Single substitutions in a nanobody against an Acidovorax GPW/gp25 family protein

The target is a GPW/gp25 family protein from an unclassified Acidovorax, and the chain used here may be one domain of it.

Target sequence: MDAIHTITASDWQLAIGQPGKALTGLADIAQCFRVILTTPKGSDPLRPDFGSDVWQYVDWPIAQALPHLVRECWDAITLWEPRVTLESIKPRQGDEPHQVVVAIAWRVAGQGATQNAEVAL

The site combines a helical surface that includes target Val70, Arg71, Trp74 and Leu79, a loop at Pro82, and a strand running from Val84 to Pro91. The binder is a nanobody of 123 residues.

Starting sequence: QVQLQESGGGLVQAGSSLRLACAATGSTSNIFQMGWYRQAPGKQRGMVAIITIKGPTDYADSVKGRFTISRDNAKNTVYLQMNSLKPEDTATYYCHALSRRESELTYYSEEYWGQGTQVTVSS

Here is the predicted structure of the unmutated complex.
């Protein structure tokens, strides 16, 4: 069970191609949020539960989509990224009329400094 | 408000087992995660084990295979079964809970801590 999100993080790190500079700590976790939210559930047949159902709402009118997007982002992150104490998820309209961006505030579990990430859906 | 009450700590010899319990009372319907953290003197508080209401458990590497977290959903109680205890496990163990709150379109976590229970493992 623990390895599911670790395997995802390893997949991200392999894409970087920068020897001698490892993705660690905060950047690794923020990258995990992006993968979790942008991977449709069922797209990995070995891990059919991994990811989110955010994709189901991308064509909805934004005012109707936002409550569902908040719920889906929350559910997916709390399920697949246990290394964090999640503090908040707030959606907003992005720079384009159809774009939704979620602002994620979080801490490493049990630690004090709040971190922020934004993920374009 | 959520209140967390730990129990089950004590003084034991190395190789022994203990079972910690944490009962959550109050407004518990939105708890989505509970867990155990520990702090030894002079150290930062560190995660020991986490359990989500619908998802996987996670453990610190130092306790994997020895500690098991579980939850009784009907009682809003989590347990930490601690086997093969070592002197390095000596710490105050704190119950931790995260509850979801909602305001407008924003979801927040509310964080709660218990008062802690001491576990001391002698050689």
């Amino acid at each position: 069970m623990d390895a599911i999100h670790t395997i995802t993080a390893s997949d991200w790190q392999l894409a970087i191609g920068q020897p001698g500079k490892a993705l660690t700590g905060l950047a690794d976790i923020a990258q995990c949020f992006r993968v979790i939210l942008t991977t449709p559930k069922g797209s990995d047949p070995l891990r059919p539960d991994f990811g989110s159902d955010v994709w189901q709402y991308v064509d909805w009118p934004i005012a109707q989509a936002l409550p569902h997007l908040v719920r889906e982002c929350w559910d997916a992150i709390t399920l697949w990224e246990p290394r964090v104490t999640l503090e908040s998820i707030k959606p907003r309209q992005g720079d384009e009329p159809h774009q939704v961006v979620v602002a994620i505030a979080w801490r490493v579990a049990g630690q004090g400094a709040t971190q922020n990430a934004e993920v374009a859906l | 408000q959520v209140q967390l009450q730990e129990s089950g700590g004590g003084l034991v010899q190395a190789g022994s087992s203990l079972r910690l319990a944490c009962a959550a009372t109050g407004s518990t319907s939105n708890i989505f995660q509970m867990g155990w953290y520990r702090q030894a003197p002079g150290k930062q508080r560190g995660m020991v084990a986490i359990i989500t209401i619908k998802g996987p458990t996670d453990y610190a590497d130092s306790v994997k295979g020895r500690f098991t977290i579980s939850r009784d959903n009907a009682k809003n109680t989590v347990y930490l079964q601690m086997n093969s205890l070592k002197p390095e496990d000596t710490a105050t163990y704190y119950c931790h809970a995260l509850s979801r709150r909602e305001s407008e379109l924003t979801y927040y976590s509310e964080e709660y801590w218990g008062q802690g229970t001491q576990v001391t493992v002698s050689s």

Numbering is sequential along each chain and follows no antibody scheme. The nanobody's CDR3 lies along the target strand and against the helical surface, while CDR1 and CDR2 meet the region from Trp74 to Pro82. All structures and binding outcomes are computed, and none has been measured. Each substitution is made in the binder and compared with the best design so far.

Design 1. With Ser109Asn, predicted binding suffers greatly. In CDR3, Ser109 hydrogen bonds to the backbone of target Leu86 and pairs its own backbone with Glu87. The asparagine variant cannot be placed reliably on the target. A small hydroxyl probably fits this close approach between the chains better than a longer amide does.

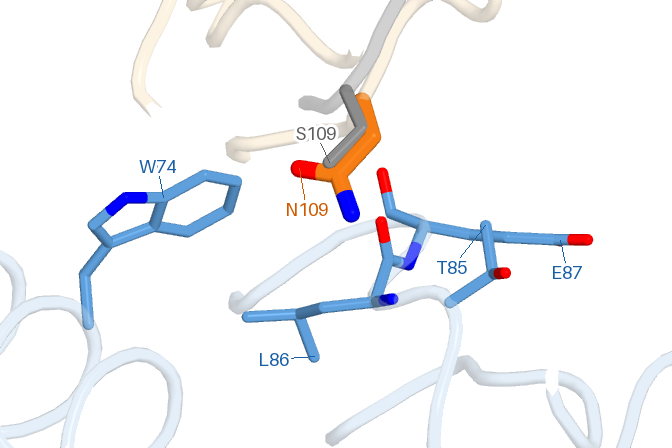
Ser109Asn is overlaid on the earlier pose near target Trp74, Thr85, Leu86 and Glu87, with the old side chain gray, the new one orange and target residues blue. Dashes in these pictures mark polar contacts in a single prediction; only those that persist from model to model count as bonds in the text.

Design 2. For Glu111Leu, modelled binding deteriorates sharply. Glu111 in CDR3 forms a salt bridge with target Arg107, and with leucine no dependable binding arrangement emerges. The likely cause is that a hydrocarbon side chain cannot pair with the arginine's charge.

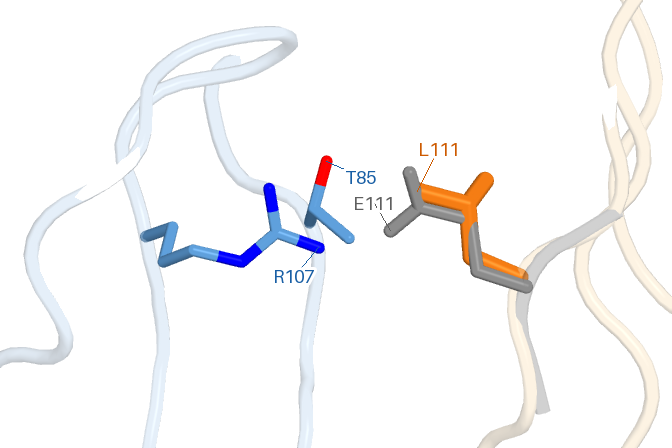
Glu111Leu is overlaid on the earlier pose beside target Thr85 and Arg107.

Design 3. If the binder acquires Gly55Ser, the complex is expected to be about as stable as before. Neither residue at this CDR2 position makes a lasting contact with the target, and the loop appears to tolerate the small added side chain. Glycine is retained.

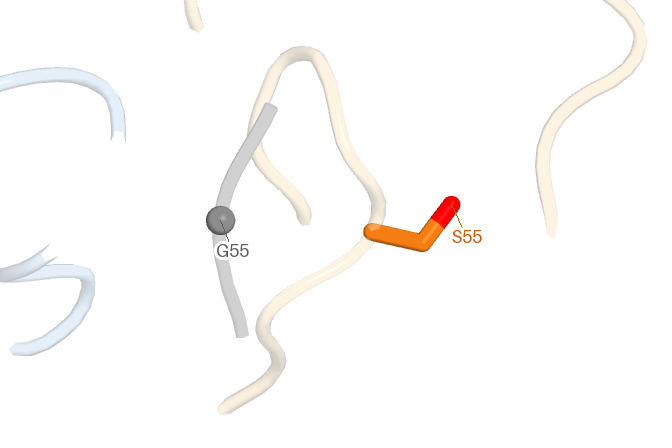
Gly55Ser is shown with the old binder overlaid on the new pose and no target residue near enough to draw.

Design 4. Predicted binding after Arg100Ile is much weaker. Arg100 in CDR3 rests against target Trp74, whereas the isoleucine variant has no reliably modelled position. Arginine can lay its long chain and flat, charged tip against an aromatic ring, which a short, branched side chain may be unable to imitate.

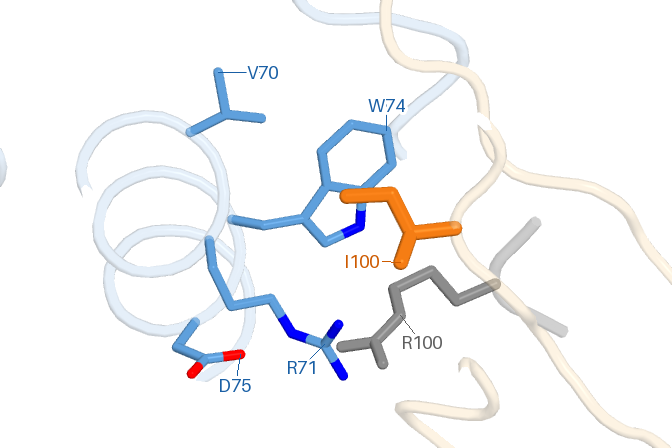
Arg100Ile is shown with target Val70, Arg71, Trp74 and Asp75.

Design 5. The net result of Tyr59Arg is essentially unaffected binding in the model. This CDR2 position has no persistent target contact with either side chain, so the new positive charge seems to find no partner. Tyrosine stays.

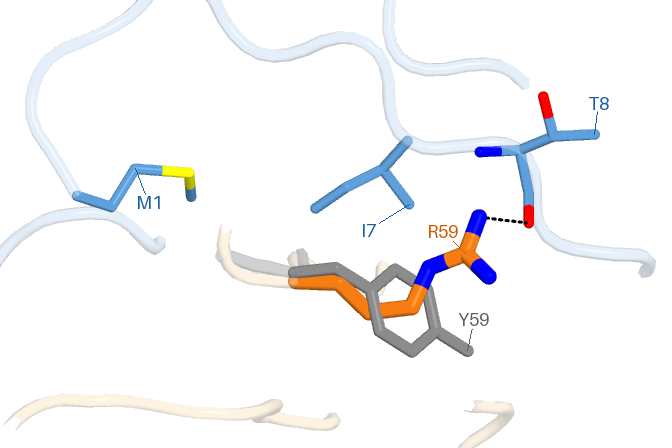
Tyr59Arg is shown near target Met1, Ile7 and Thr8, with the old binder overlaid on the new pose.

Design 6. With Pro56Leu, predicted binding improves. Pro56 in CDR2 touches target Leu79, while leucine lies against Trp80 and Pro82 instead. Its longer, nonpolar side chain plausibly covers this hydrophobic patch more fully than the compact proline ring can. This becomes the best design so far, and Leu56 is carried forward.

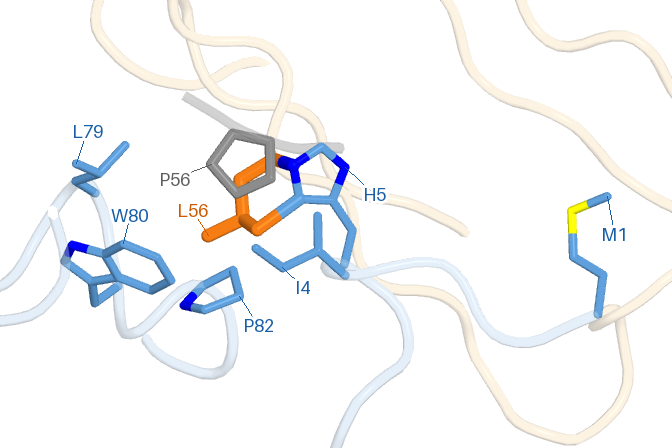
Pro56Leu is shown with target Met1, Ile4, His5, Leu79, Trp80 and Pro82.

Design 7. For Tyr107Glu, computed binding deteriorates severely. Tyr107 in CDR3 sits against target Val70, Arg71 and Trp74, and its backbone hydrogen bonds to that of Ile89, so it engages both helix and strand. Glutamate leaves the placement of the binder uncertain. Although Arg71 could offer a complementary charge, the site apparently needs a broad ring more than it needs an acid.

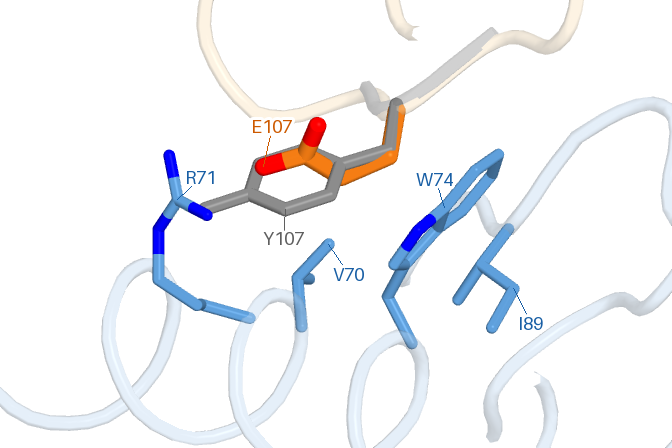
Tyr107Glu is shown with target Val70, Arg71, Trp74 and Ile89.

Design 8. If the binder acquires Arg100Leu, the complex is expected to be far less stable. Leucine still touches target Trp74, as arginine does, so the contacts alone do not explain the loss. Together with the isoleucine result, this suggests that arginine's charge or reach matters and that nonpolar contact is not enough.

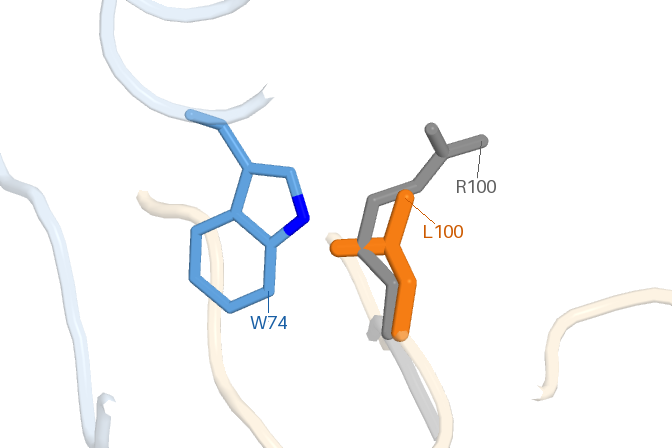
Arg100Leu is shown beside target Trp74.

Design 9. Predicted binding after Thr57Asn is about the same. Thr57 in CDR2 has no stable contact, whereas asparagine touches and hydrogen bonds to target Thr6 and forms a backbone hydrogen bond with Ile7. These additions bring no clear gain, perhaps because ordering the target's N-terminal segment or displacing water offsets them. The substitution is not kept.

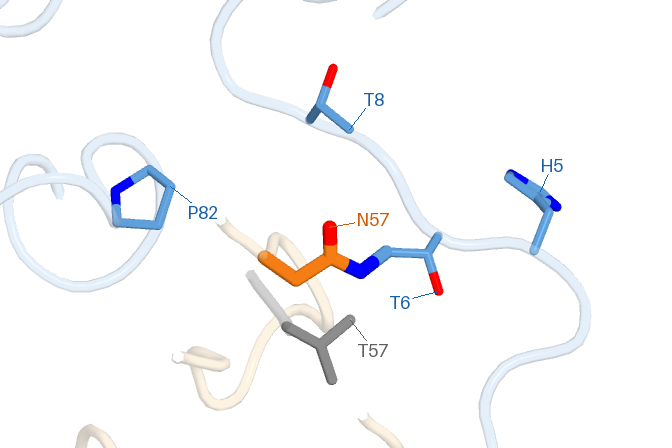
Thr57Asn is shown with target His5, Thr6, Thr8 and Pro82.

Design 10. The net result of Tyr59Phe is little change in modelled binding. Removing the hydroxyl leaves this CDR2 residue still without a regular partner on the target, and tyrosine is again retained.

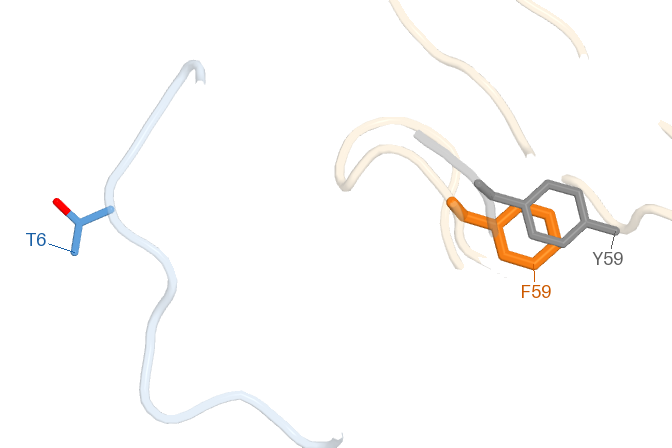
Tyr59Phe is shown near target Thr6.

Design 11. With Tyr108Phe, predicted binding is largely unaffected. Both rings lie against target Ser88, which suggests that the hydroxyl of this CDR3 residue is dispensable. Elsewhere, binder Asp58 comes to touch target Arg83 and binder Lys64 hydrogen bonds to target Thr8, without evident benefit. Tyr108 remains.

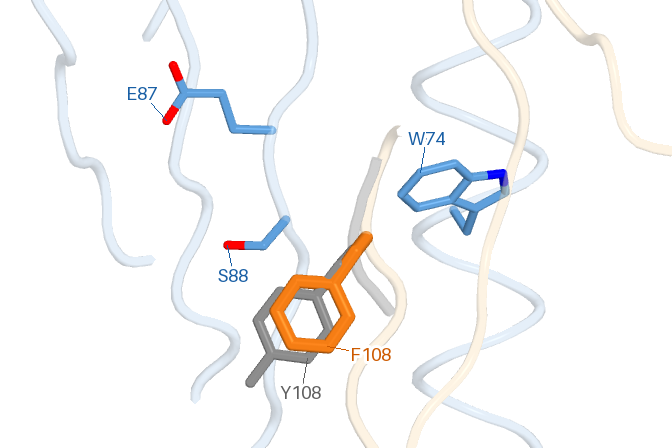
Tyr108Phe is shown with target Trp74, Glu87 and Ser88.

Design 12. For Tyr59Glu, computed binding persists almost unchanged. Glutamate, like tyrosine, makes no sustained target contact. Positive, negative and nonpolar replacements all behave alike here, consistent with a side chain outside the working interface, and none is adopted.

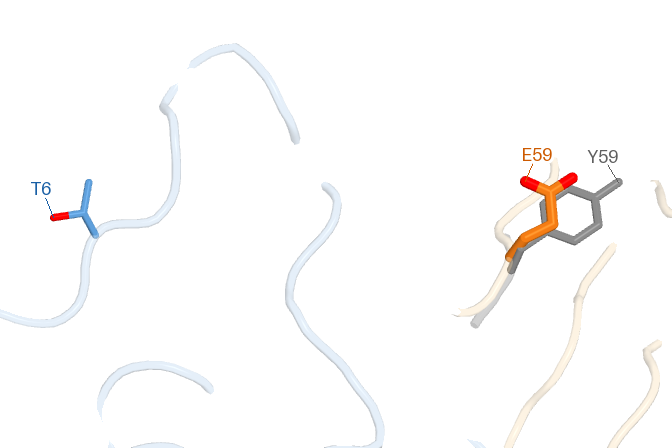
Tyr59Glu is shown near target Thr6.

Design 13. If the binder acquires Tyr108Trp, the complex is expected to be less stable. The larger ring touches target Glu87 instead of Ser88, and the binder shifts. Binder Gln33 gains contact with target Pro82, including a hydrogen bond to its backbone, and binder Thr106 bonds to the backbone of target Ile89. However, binder Tyr37, Met47 and Leu56 lose their contacts with target Gly110, Ala109 and Pro82, respectively. Since phenylalanine is tolerated, the extra bulk is the probable cause.

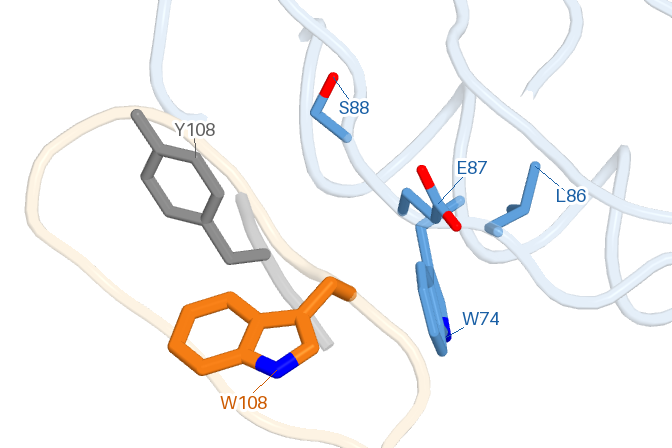
Tyr108Trp is shown with target Trp74, Leu86, Glu87 and Ser88.

Design 14. Predicted binding after Tyr107Phe is much the same. Phenylalanine preserves the contacts with target Val70, Arg71 and Trp74 and the backbone bond to Ile89, while binder Asp58 gains a contact with target Arg83. Set beside the glutamate result, this points to the ring as the important feature and the hydroxyl as optional. Tyrosine is kept.

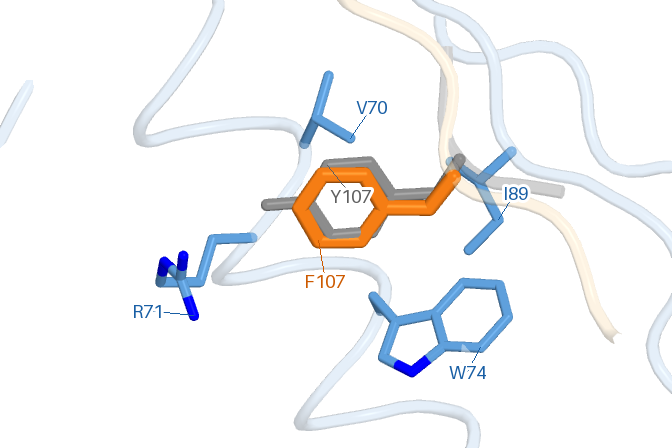
Tyr107Phe is shown with target Val70, Arg71, Trp74 and Ile89.

Design 15. The net result of Ser109Lys is much poorer predicted binding. Lysine keeps the backbone pairing with target Glu87 and adds a salt bridge to it, but loses the hydrogen bond to Leu86 and brings its positive charge close to target Arg107. The binder moves, gaining a salt bridge from its Arg100 to target Asp75, while its Tyr37, Met47 and Leu56 part from target Gly110, Ala109 and Trp80, respectively. As with asparagine, replacing the small hydroxyl seems to be the underlying problem, and charge repulsion may add to it.

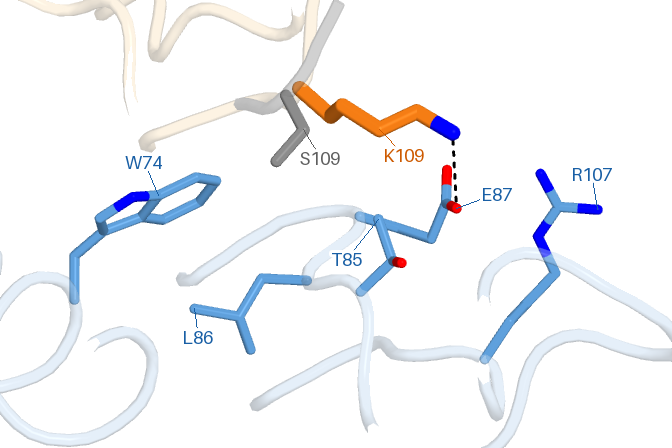
Ser109Lys is shown with target Trp74, Thr85, Leu86, Glu87 and Arg107.

Design 16. With Thr52Asn, predicted binding improves. Thr52 in CDR2 only grazes target Thr78, whereas asparagine hydrogen bonds to the backbone of both Thr78 and Leu79. Its amide probably reaches backbone groups at the helix end that threonine cannot. Nearby, binder Ile50 meets target Arg83, binder Ile53 meets target Leu79, and binder Lys54 forms a salt bridge with target Asp49, although binder Asp58 loses contact with target Pro82. The gain may therefore reflect better seating of the whole loop. Asn52 is kept.

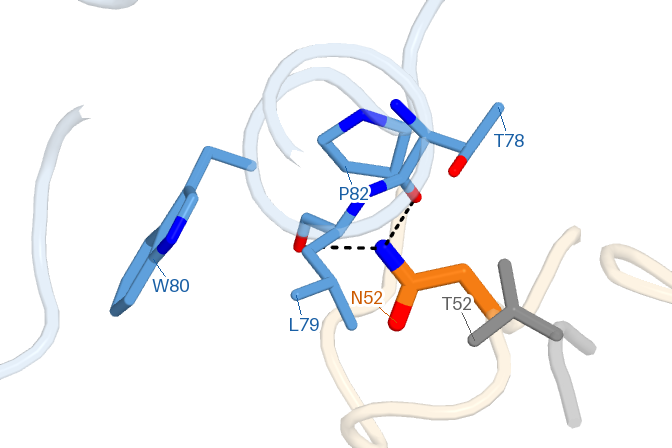
Thr52Asn is shown with target Thr78, Leu79, Trp80 and Pro82.

The best design overall is design 16, which carries Pro56Leu and Thr52Asn. It is predicted to bind far better than the starting nanobody, and its interface is modelled with confidence.

Final sequence: QVQLQESGGGLVQAGSSLRLACAATGSTSNIFQMGWYRQAPGKQRGMVAIINIKGLTDYADSVKGRFTISRDNAKNTVYLQMNSLKPEDTATYYCHALSRRESELTYYSEEYWGQGTQVTVSS

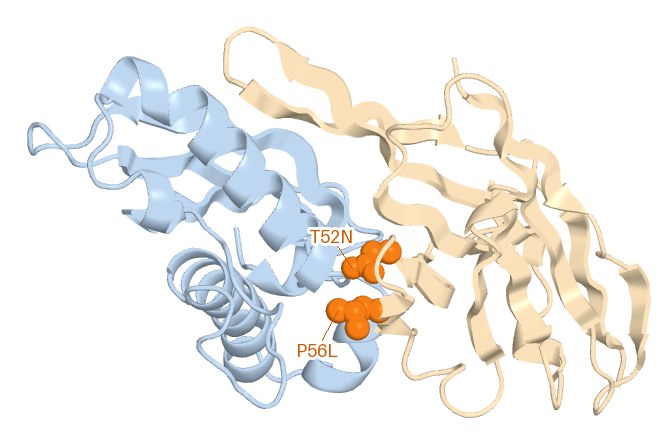
The whole final complex is shown with the target pale blue, the binder pale orange and the side chains that differ from the start as orange spheres.

The predictions favor a binder whose CDR3 pairs with the target strand and holds the neighboring helical surface. On the binder, this calls for an aromatic ring at 107 against target Val70, Arg71 and Trp74, arginine at 100 against Trp74, serine at 109 beside Leu86 and Glu87, and an acid at 111 opposite Arg107. A single ring, tyrosine or phenylalanine, suits 108. In CDR2, the predictions favor an amide at 52 for the backbone of target Thr78 and Leu79, and a nonpolar leucine at 56 for Trp80 and Pro82. Binder positions 55, 57 and 59 accept the substitutions tried without benefit. The predictions disfavor aliphatic replacements at 100 and 111, an acid at 107, tryptophan at 108 and longer side chains at 109, even when a substitution creates a new salt bridge.